The starting design was a 94-residue helical minibinder that lay against its target, a transcriptional regulator of the Spx/MgsR family, using its third, fourth and fifth helices. All structures and effects described here were predicted by computation, and none was measured.

Target sequence: MIKVYGITTCGSVKKALSFFKAKVIPYSFVDLKTTQISEETLEEWLSKQPLLRLFNTKGTKFKTLNLSKELSDEAKKEWLLKEQLLFKRPIVECEDGALLVGFDEELYLRTFSS

Starting binder: SRHFERAIYRLMRIFIEEGRRGDPERAAREILAELERSGLDRYARIFEEAIEESPGEPPADVIVDQIGDMAAEVNPDEEMMALLEAMMAVADAQ

Predicted starting complex, target first:
């Protein structure tokens, strides 16, 4: 089962969900506002994608928290577990074990249209 | 935080109205003005920075993302979610 992690107010998340619905591709949605990601899950994601891709410095939460782009990797991981709105969205766990970050229609077409 | 929530509704309506007229630059100006009028100057600055930091992205998409981030700070009701969908439809038509 494909898992999509995000928040329902995010445009990129809505685009991803609309893609799966239009293609009739089954998925489950995990709401980052209400579901706490374990440290183990984060480490599994980091084995597949660099921290720089997972940590959103352009969003409102990063800026309202007045965080530095110079944070250490350890501090960034601690922040992600404490304030999950800092995750880049969506995060998509594919059935084959791949992890996609953000919405990219061409990548989704290549990944899910076989 | 009722004041913040009401501001979000007003921003959404501004974006929808100006976007239906095909004028995303005016939408951005009116949104910034509304944030300042609502006493949300910090969010006005964040909004400006998001546009400046995203030169390769359509402005309508940046606006939708920023308002969506603000909506994430509250518990959006059905009306707010419907407005978000309307905003996304307007942005997709740009």
């Amino acid at each position: 089962m494909i898992k999509v992690y995000g928040i329902t107010t995010c445009g990129s998340v809505k685009k991803a969900l609309s893609f799966f619905k239009a293609k009739v591709i089954p998925y489950s949605f995990v709401d980052l506002k209400t579901t706490q990601i374990s440290e183990e899950t984060l480490e599994e994601w980091l084995s597949k994608q660099p921290l720089l891709r997972l940590f959103n410095t352009k969003g409102t939460k990063f800026k309202t928290l007045n965080l530095s782009k110079e944070l250490s990797d350890e501090a960034k991981k601690e922040w992600l577990l404490k304030e999950q709105l800092l995750f880049k969205r969506p995060i998509v766990e594919c059935e084959d074990g791949a992890l996609l970050v953000g919405f990219d229609e061409e990548l989704y077409l290549r990944t899910f249209s076989s | 935080s009722r004041h913040f929530e009401r501001a979000i509704y007003r921003l959404m309506r501004i974006f929808i109205e100006e976007g239906r007229r095909g004028d995303p630059e005016r939408a951005a100006r009116e949104i910034l003005a509304e944030l300042e009028r609502s006493g949300l100057d910090r969010y006005a600055r964040i909004f400006e920075e998001a546009i400046e930091e995203s030169p390769g992205e359509p402005p309508a998409d940046v606006i939708v993302d920023q308002i969506g981030d603000m909506a994430a700070e509250v518990n959006p009701d059905e009306e707010m979610m419907a407005l978000l969908e309307a905003m996304m439809a307007v942005a997709d038509a740009q």

Helix 3 of the binder rested on the target's Thr60, Lys63 and Thr64. Helix 4 reached from target Thr9 across to Thr60 and Arg89, while helix 5 covered Thr8, Thr9, Gly11 and Lys14. Acidic binder side chains paired with basic target residues along this surface. Each variant was compared with the incumbent, the best design up to that point.

The first variant combined E53D and A72P and was predicted to bind far worse, with no reliable pose. Binder Glu53 had formed a salt bridge with target Lys63, and Ala72, in helix 4, had touched target Leu85 and hydrogen-bonded through its backbone to Lys33. Aspartate has a shorter reach and proline disrupts helices, so either could have been responsible.

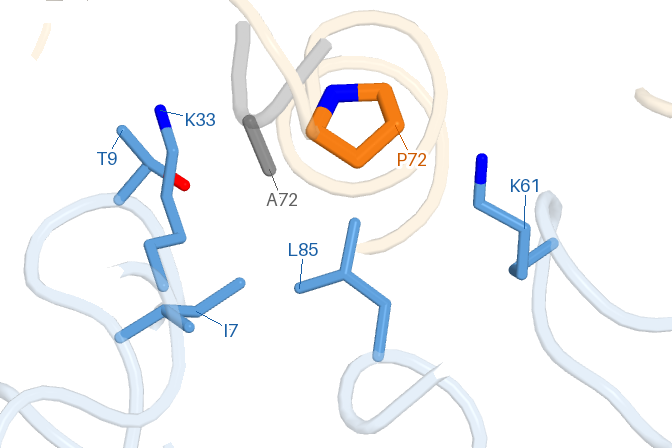
A72P laid onto the incumbent's pose near target Thr9, Lys33 and Leu85, with the old side chain gray, the new one orange and target residues blue. Here and below, any dashes link polar atoms that lie close in one sampled model; the description keeps to bonds found in a majority of the models.

D65K, in helix 4, was also predicted to bind far worse. Binder Asp65 had only grazed target Gly11 and Ser12, yet the variant found no dependable placement. That slight contact explained little, although replacing an acid with a long cation may have been unfavorable beside so basic a surface.

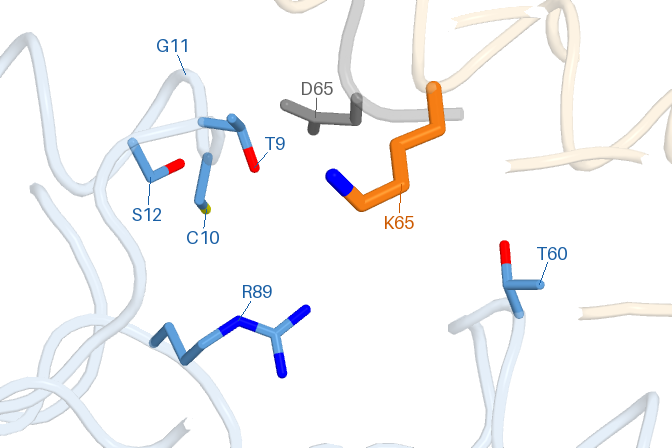
D65K near target Gly11, Ser12 and Arg89.

With Y43N and E53R together, predicted binding was much worse and the pose uncertain. In helix 3, the binder lost the ring that had lain against target Thr60 and Thr64, and the acid facing Lys63 became a like charge. Both changes were plausible causes.

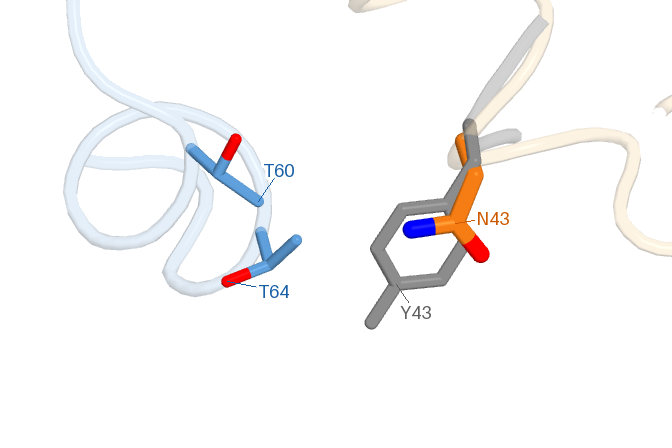
Y43N superposed on the incumbent's pose beside target Thr60 and Thr64.

Pairing Y43E with L84K gave far worse predicted binding and no settled complex. Binder Tyr43 had covered target Thr60 and Thr64, and Leu84 in helix 5 had covered Thr9. Charged groups probably suit the threonine methyls less well than a ring or a leucine, but the mutations were not separated.

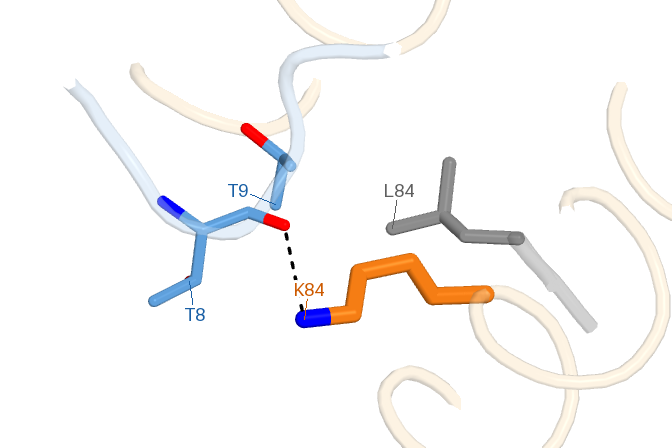
L84K beside target Thr8 and Thr9.

E73K alone was predicted to bind far worse. Binder Glu73, in helix 4, had formed a salt bridge with target Lys61, and the variant could not be placed with confidence. The reversal presumably turned an attraction into a repulsion.

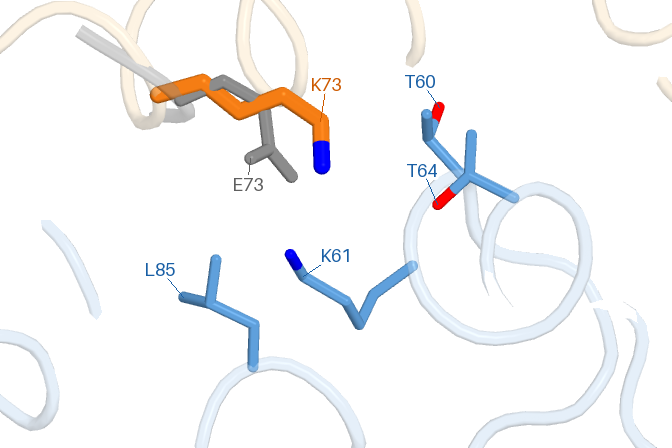
E73K laid onto the incumbent's pose near target Lys61 and Leu85.

For D65P with V74F, the prediction was much worse binding, without a trustworthy pose. Proline replaced the binder's acid near target Gly11 and Ser12 and may have distorted helix 4. Phenylalanine added bulk in the following loop, where the backbone of Val74 had bonded to target Lys33.

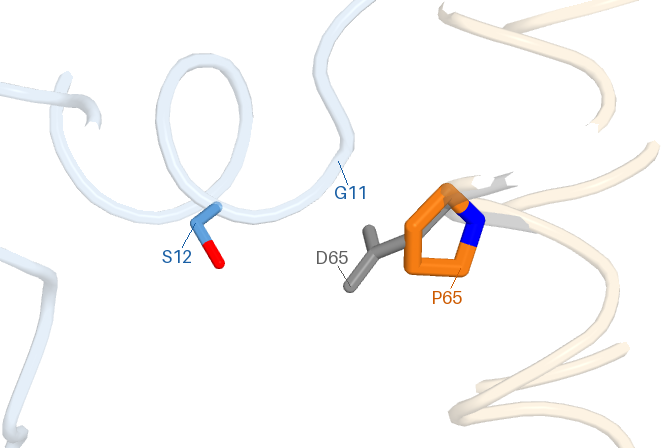
D65P superposed on the incumbent's pose beside target Gly11 and Ser12.

The variant carrying E53W and P76Y was predicted to bind far worse. Binder Trp53 lay against target Lys58 in place of the salt bridge to Lys63. In the loop, Pro76 had only brushed target Thr9 and Lys33, whereas Tyr76 hydrogen-bonded to Thr8 and packed against Thr9. The added contacts evidently did not make up for what was lost, perhaps the charge pair or the proline's rigidity.

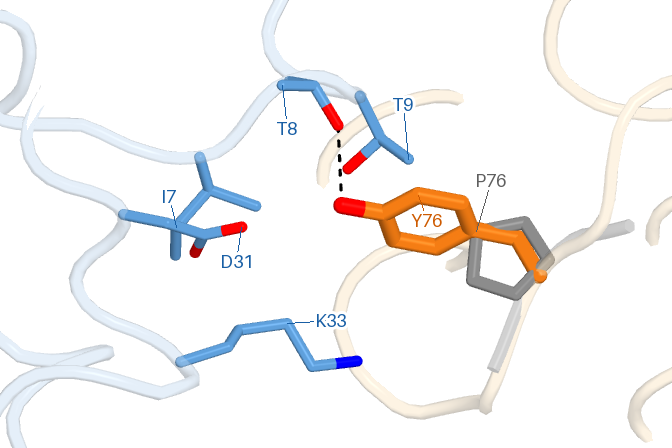
P76Y near target Thr8, Thr9 and Lys33.

A72L by itself led to far worse predicted binding, and no clear pose emerged. Binder Ala72 had fitted against target Leu85 with its backbone bonded to Lys33. Leucine favors helices, so a lack of room seemed the likelier explanation.

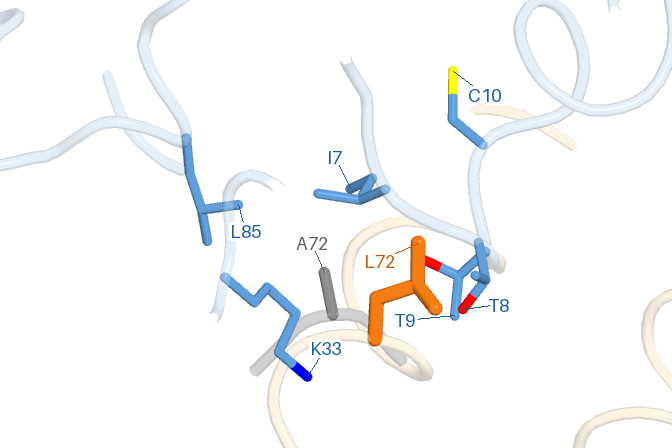
A72L laid onto the incumbent's pose among target Ile7, Thr9, Lys33 and Leu85.

D69Y was predicted to bind much worse, leaving the binder's position unresolved. From helix 4, Asp69 had hydrogen-bonded to both the side chain and backbone of target Thr60 and formed a salt bridge with Arg89. A large neutral ring was unlikely to reproduce that compact, charged network.

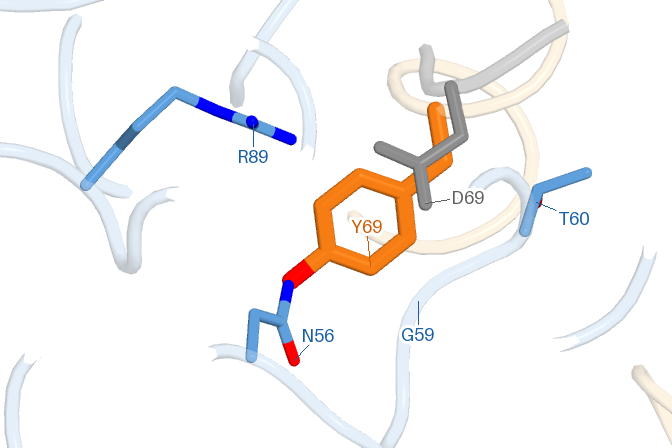
D69Y near target Gly59, Thr60 and Arg89.

Combining D65Q with A72L produced far worse predicted binding and no reliable complex. The binder lost its acid near target Gly11 and Ser12 and again carried leucine where alanine had met Leu85. Since A72L had been so damaging alone, little could be learned about the glutamine.

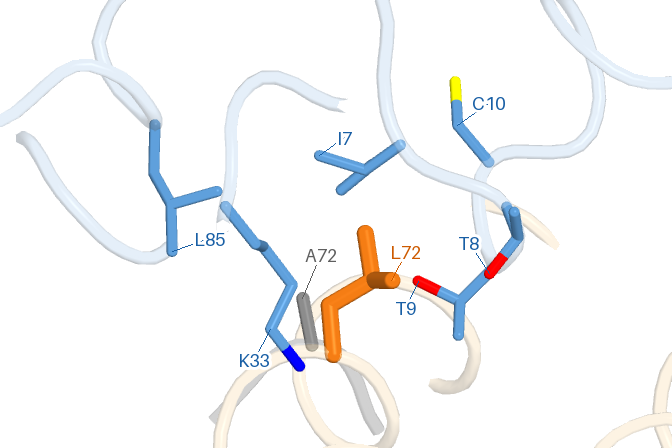
A72L from the double variant, superposed on the incumbent's pose near target Thr9, Lys33 and Leu85.

G68S was predicted to bind worse, though by less than the preceding variants. Binder Gly68, in helix 4, had hydrogen-bonded through its backbone to target Thr9, and Ser68 bonded to the backbone of that threonine instead. Even a small side chain may have hindered the close approach that glycine allowed.

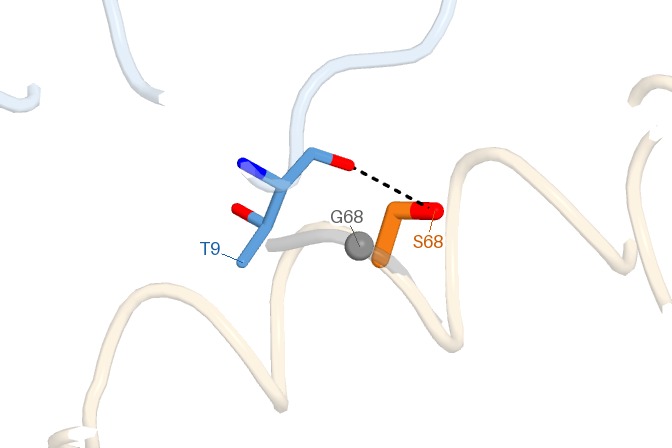
G68S beside target Thr9.

L32K was predicted to bind better and became the incumbent. Neither leucine nor lysine at this position in binder helix 2 made lasting contact with the target. The interface therefore did not explain the gain, which may have arisen within the binder itself.

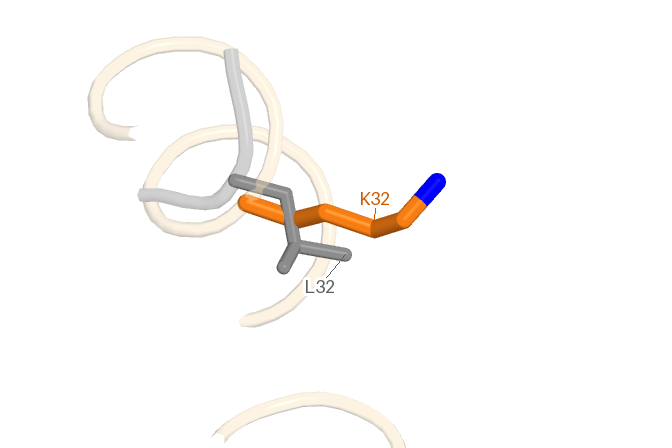
L32K, with no target residue close enough to be drawn.

Adding A50Q and P59L gave better predicted binding, and both were carried forward. In helix 3, Ala50 had scarcely reached target Lys63, whereas the longer, polar Gln50 lay against it and hydrogen-bonded to the backbone of Lys58. Binder Ile46 also gained contact with target Thr64, and Glu53 a backbone hydrogen bond to Lys58. Position 59, in helix 4, stayed clear of the target. The new contacts made glutamine an attractive explanation, but its contribution was not isolated.

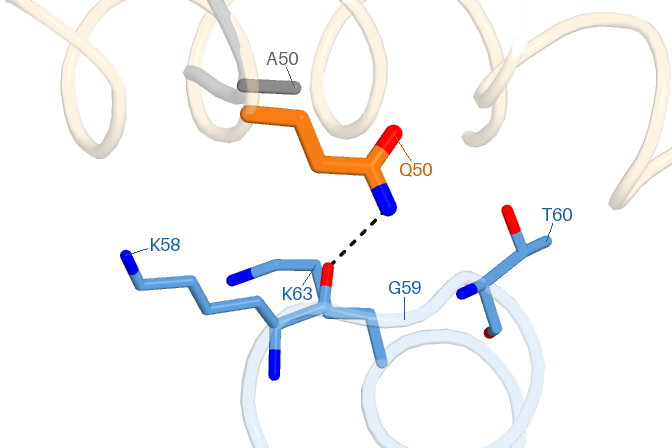
A50Q near target Lys58, Thr60 and Lys63.

E18N left predicted binding essentially unchanged and was not retained. This position in binder helix 1 had no persistent target contact with either side chain, consistent with its charge mattering little.

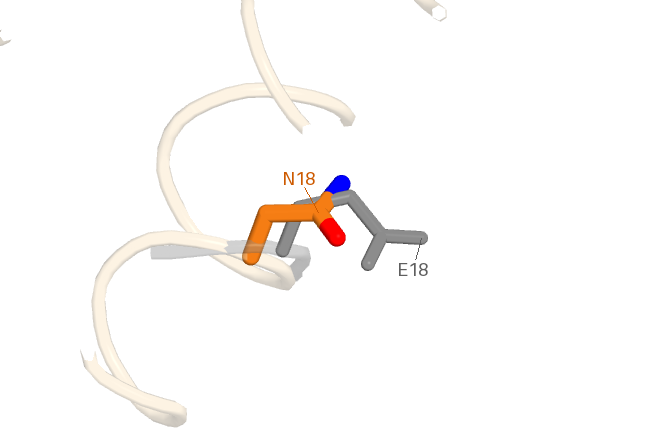
E18N, with no target residue near enough to show.

With Y9K, also in binder helix 1, predicted binding was about the same, so the incumbent stayed. Neither residue engaged the target. Elsewhere, a hydrogen bond from binder Asp69 to target Thr60 disappeared without apparent cost.

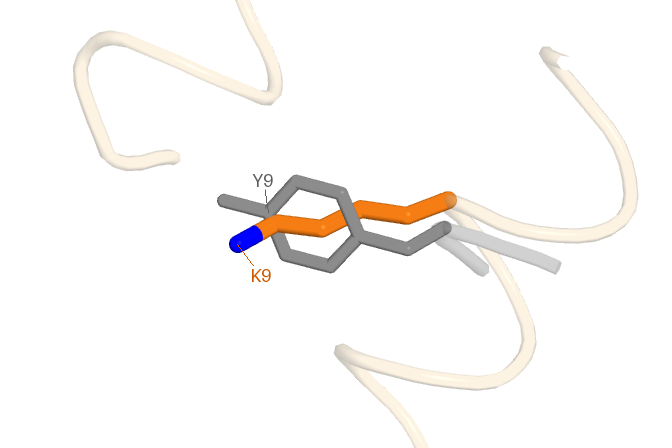
Y9K, with no target residue within drawing range.

M12L together with Q66A was predicted to bind better, and the pair was kept. Binder position 12, in helix 1, remained away from the target, and position 66, in helix 4, only skimmed target Thr60 before and after. Binder Met88 gained contact with target Thr9. Alanine may have steadied its helix, or leucine the fold, but the contacts did not settle the cause.

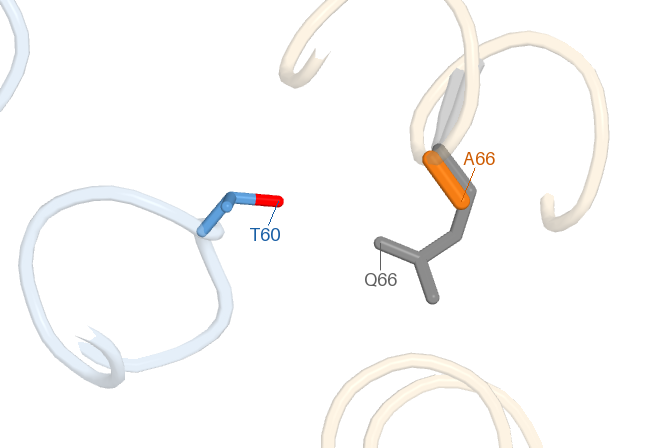
Q66A beside target Thr60.

This variant was the best overall, carrying M12L, L32K, A50Q, P59L and Q66A. It had a confidently modelled interface and was predicted to bind far better than the starting design.

Final binder: SRHFERAIYRLLRIFIEEGRRGDPERAAREIKAELERSGLDRYARIFEEQIEESPGEPLADVIVDAIGDMAAEVNPDEEMMALLEAMMAVADAQ

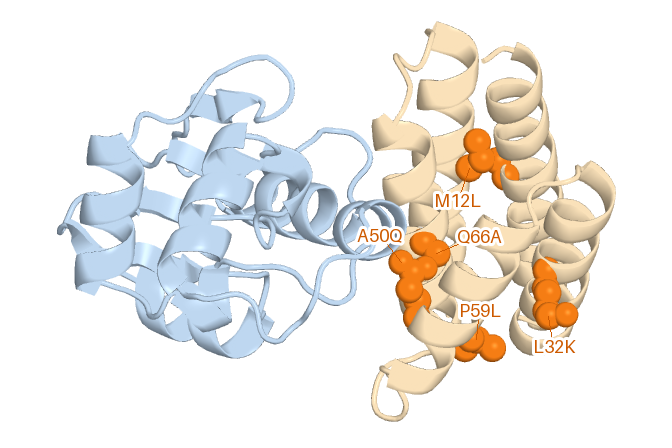
The final complex, with the target pale blue, the binder pale orange and the side chains that differ from the start as orange spheres.

The predictions favored a binder that met this target's basic surface with acids. Single mutations supported Asp69 against target Thr60 and Arg89, Glu73 against Lys61, and aspartate over lysine at binder position 65. In the final model, binder Glu49 and Glu53 also paired with target Lys63, Asp61 with Lys15, and Glu85 with Lys14, although these were not tested individually.

Between the charges, the favored design kept helix 4 small where it approached closely, with Gly68 at target Thr9 and Ala72 at Leu85. Larger nonpolar groups covered the threonines: binder Tyr43 and Ile46 around target Thr60 and Thr64, and Met81, Leu84 and Met88 around Thr8 and Thr9. Binder Gln50 offered a polar reach to the backbone of target Lys58. The predictions argued against reversing interface acids or enlarging the small residues, and, less certainly, against putting proline within the contacting stretch of helix 4 or making the threonine-covering residues polar.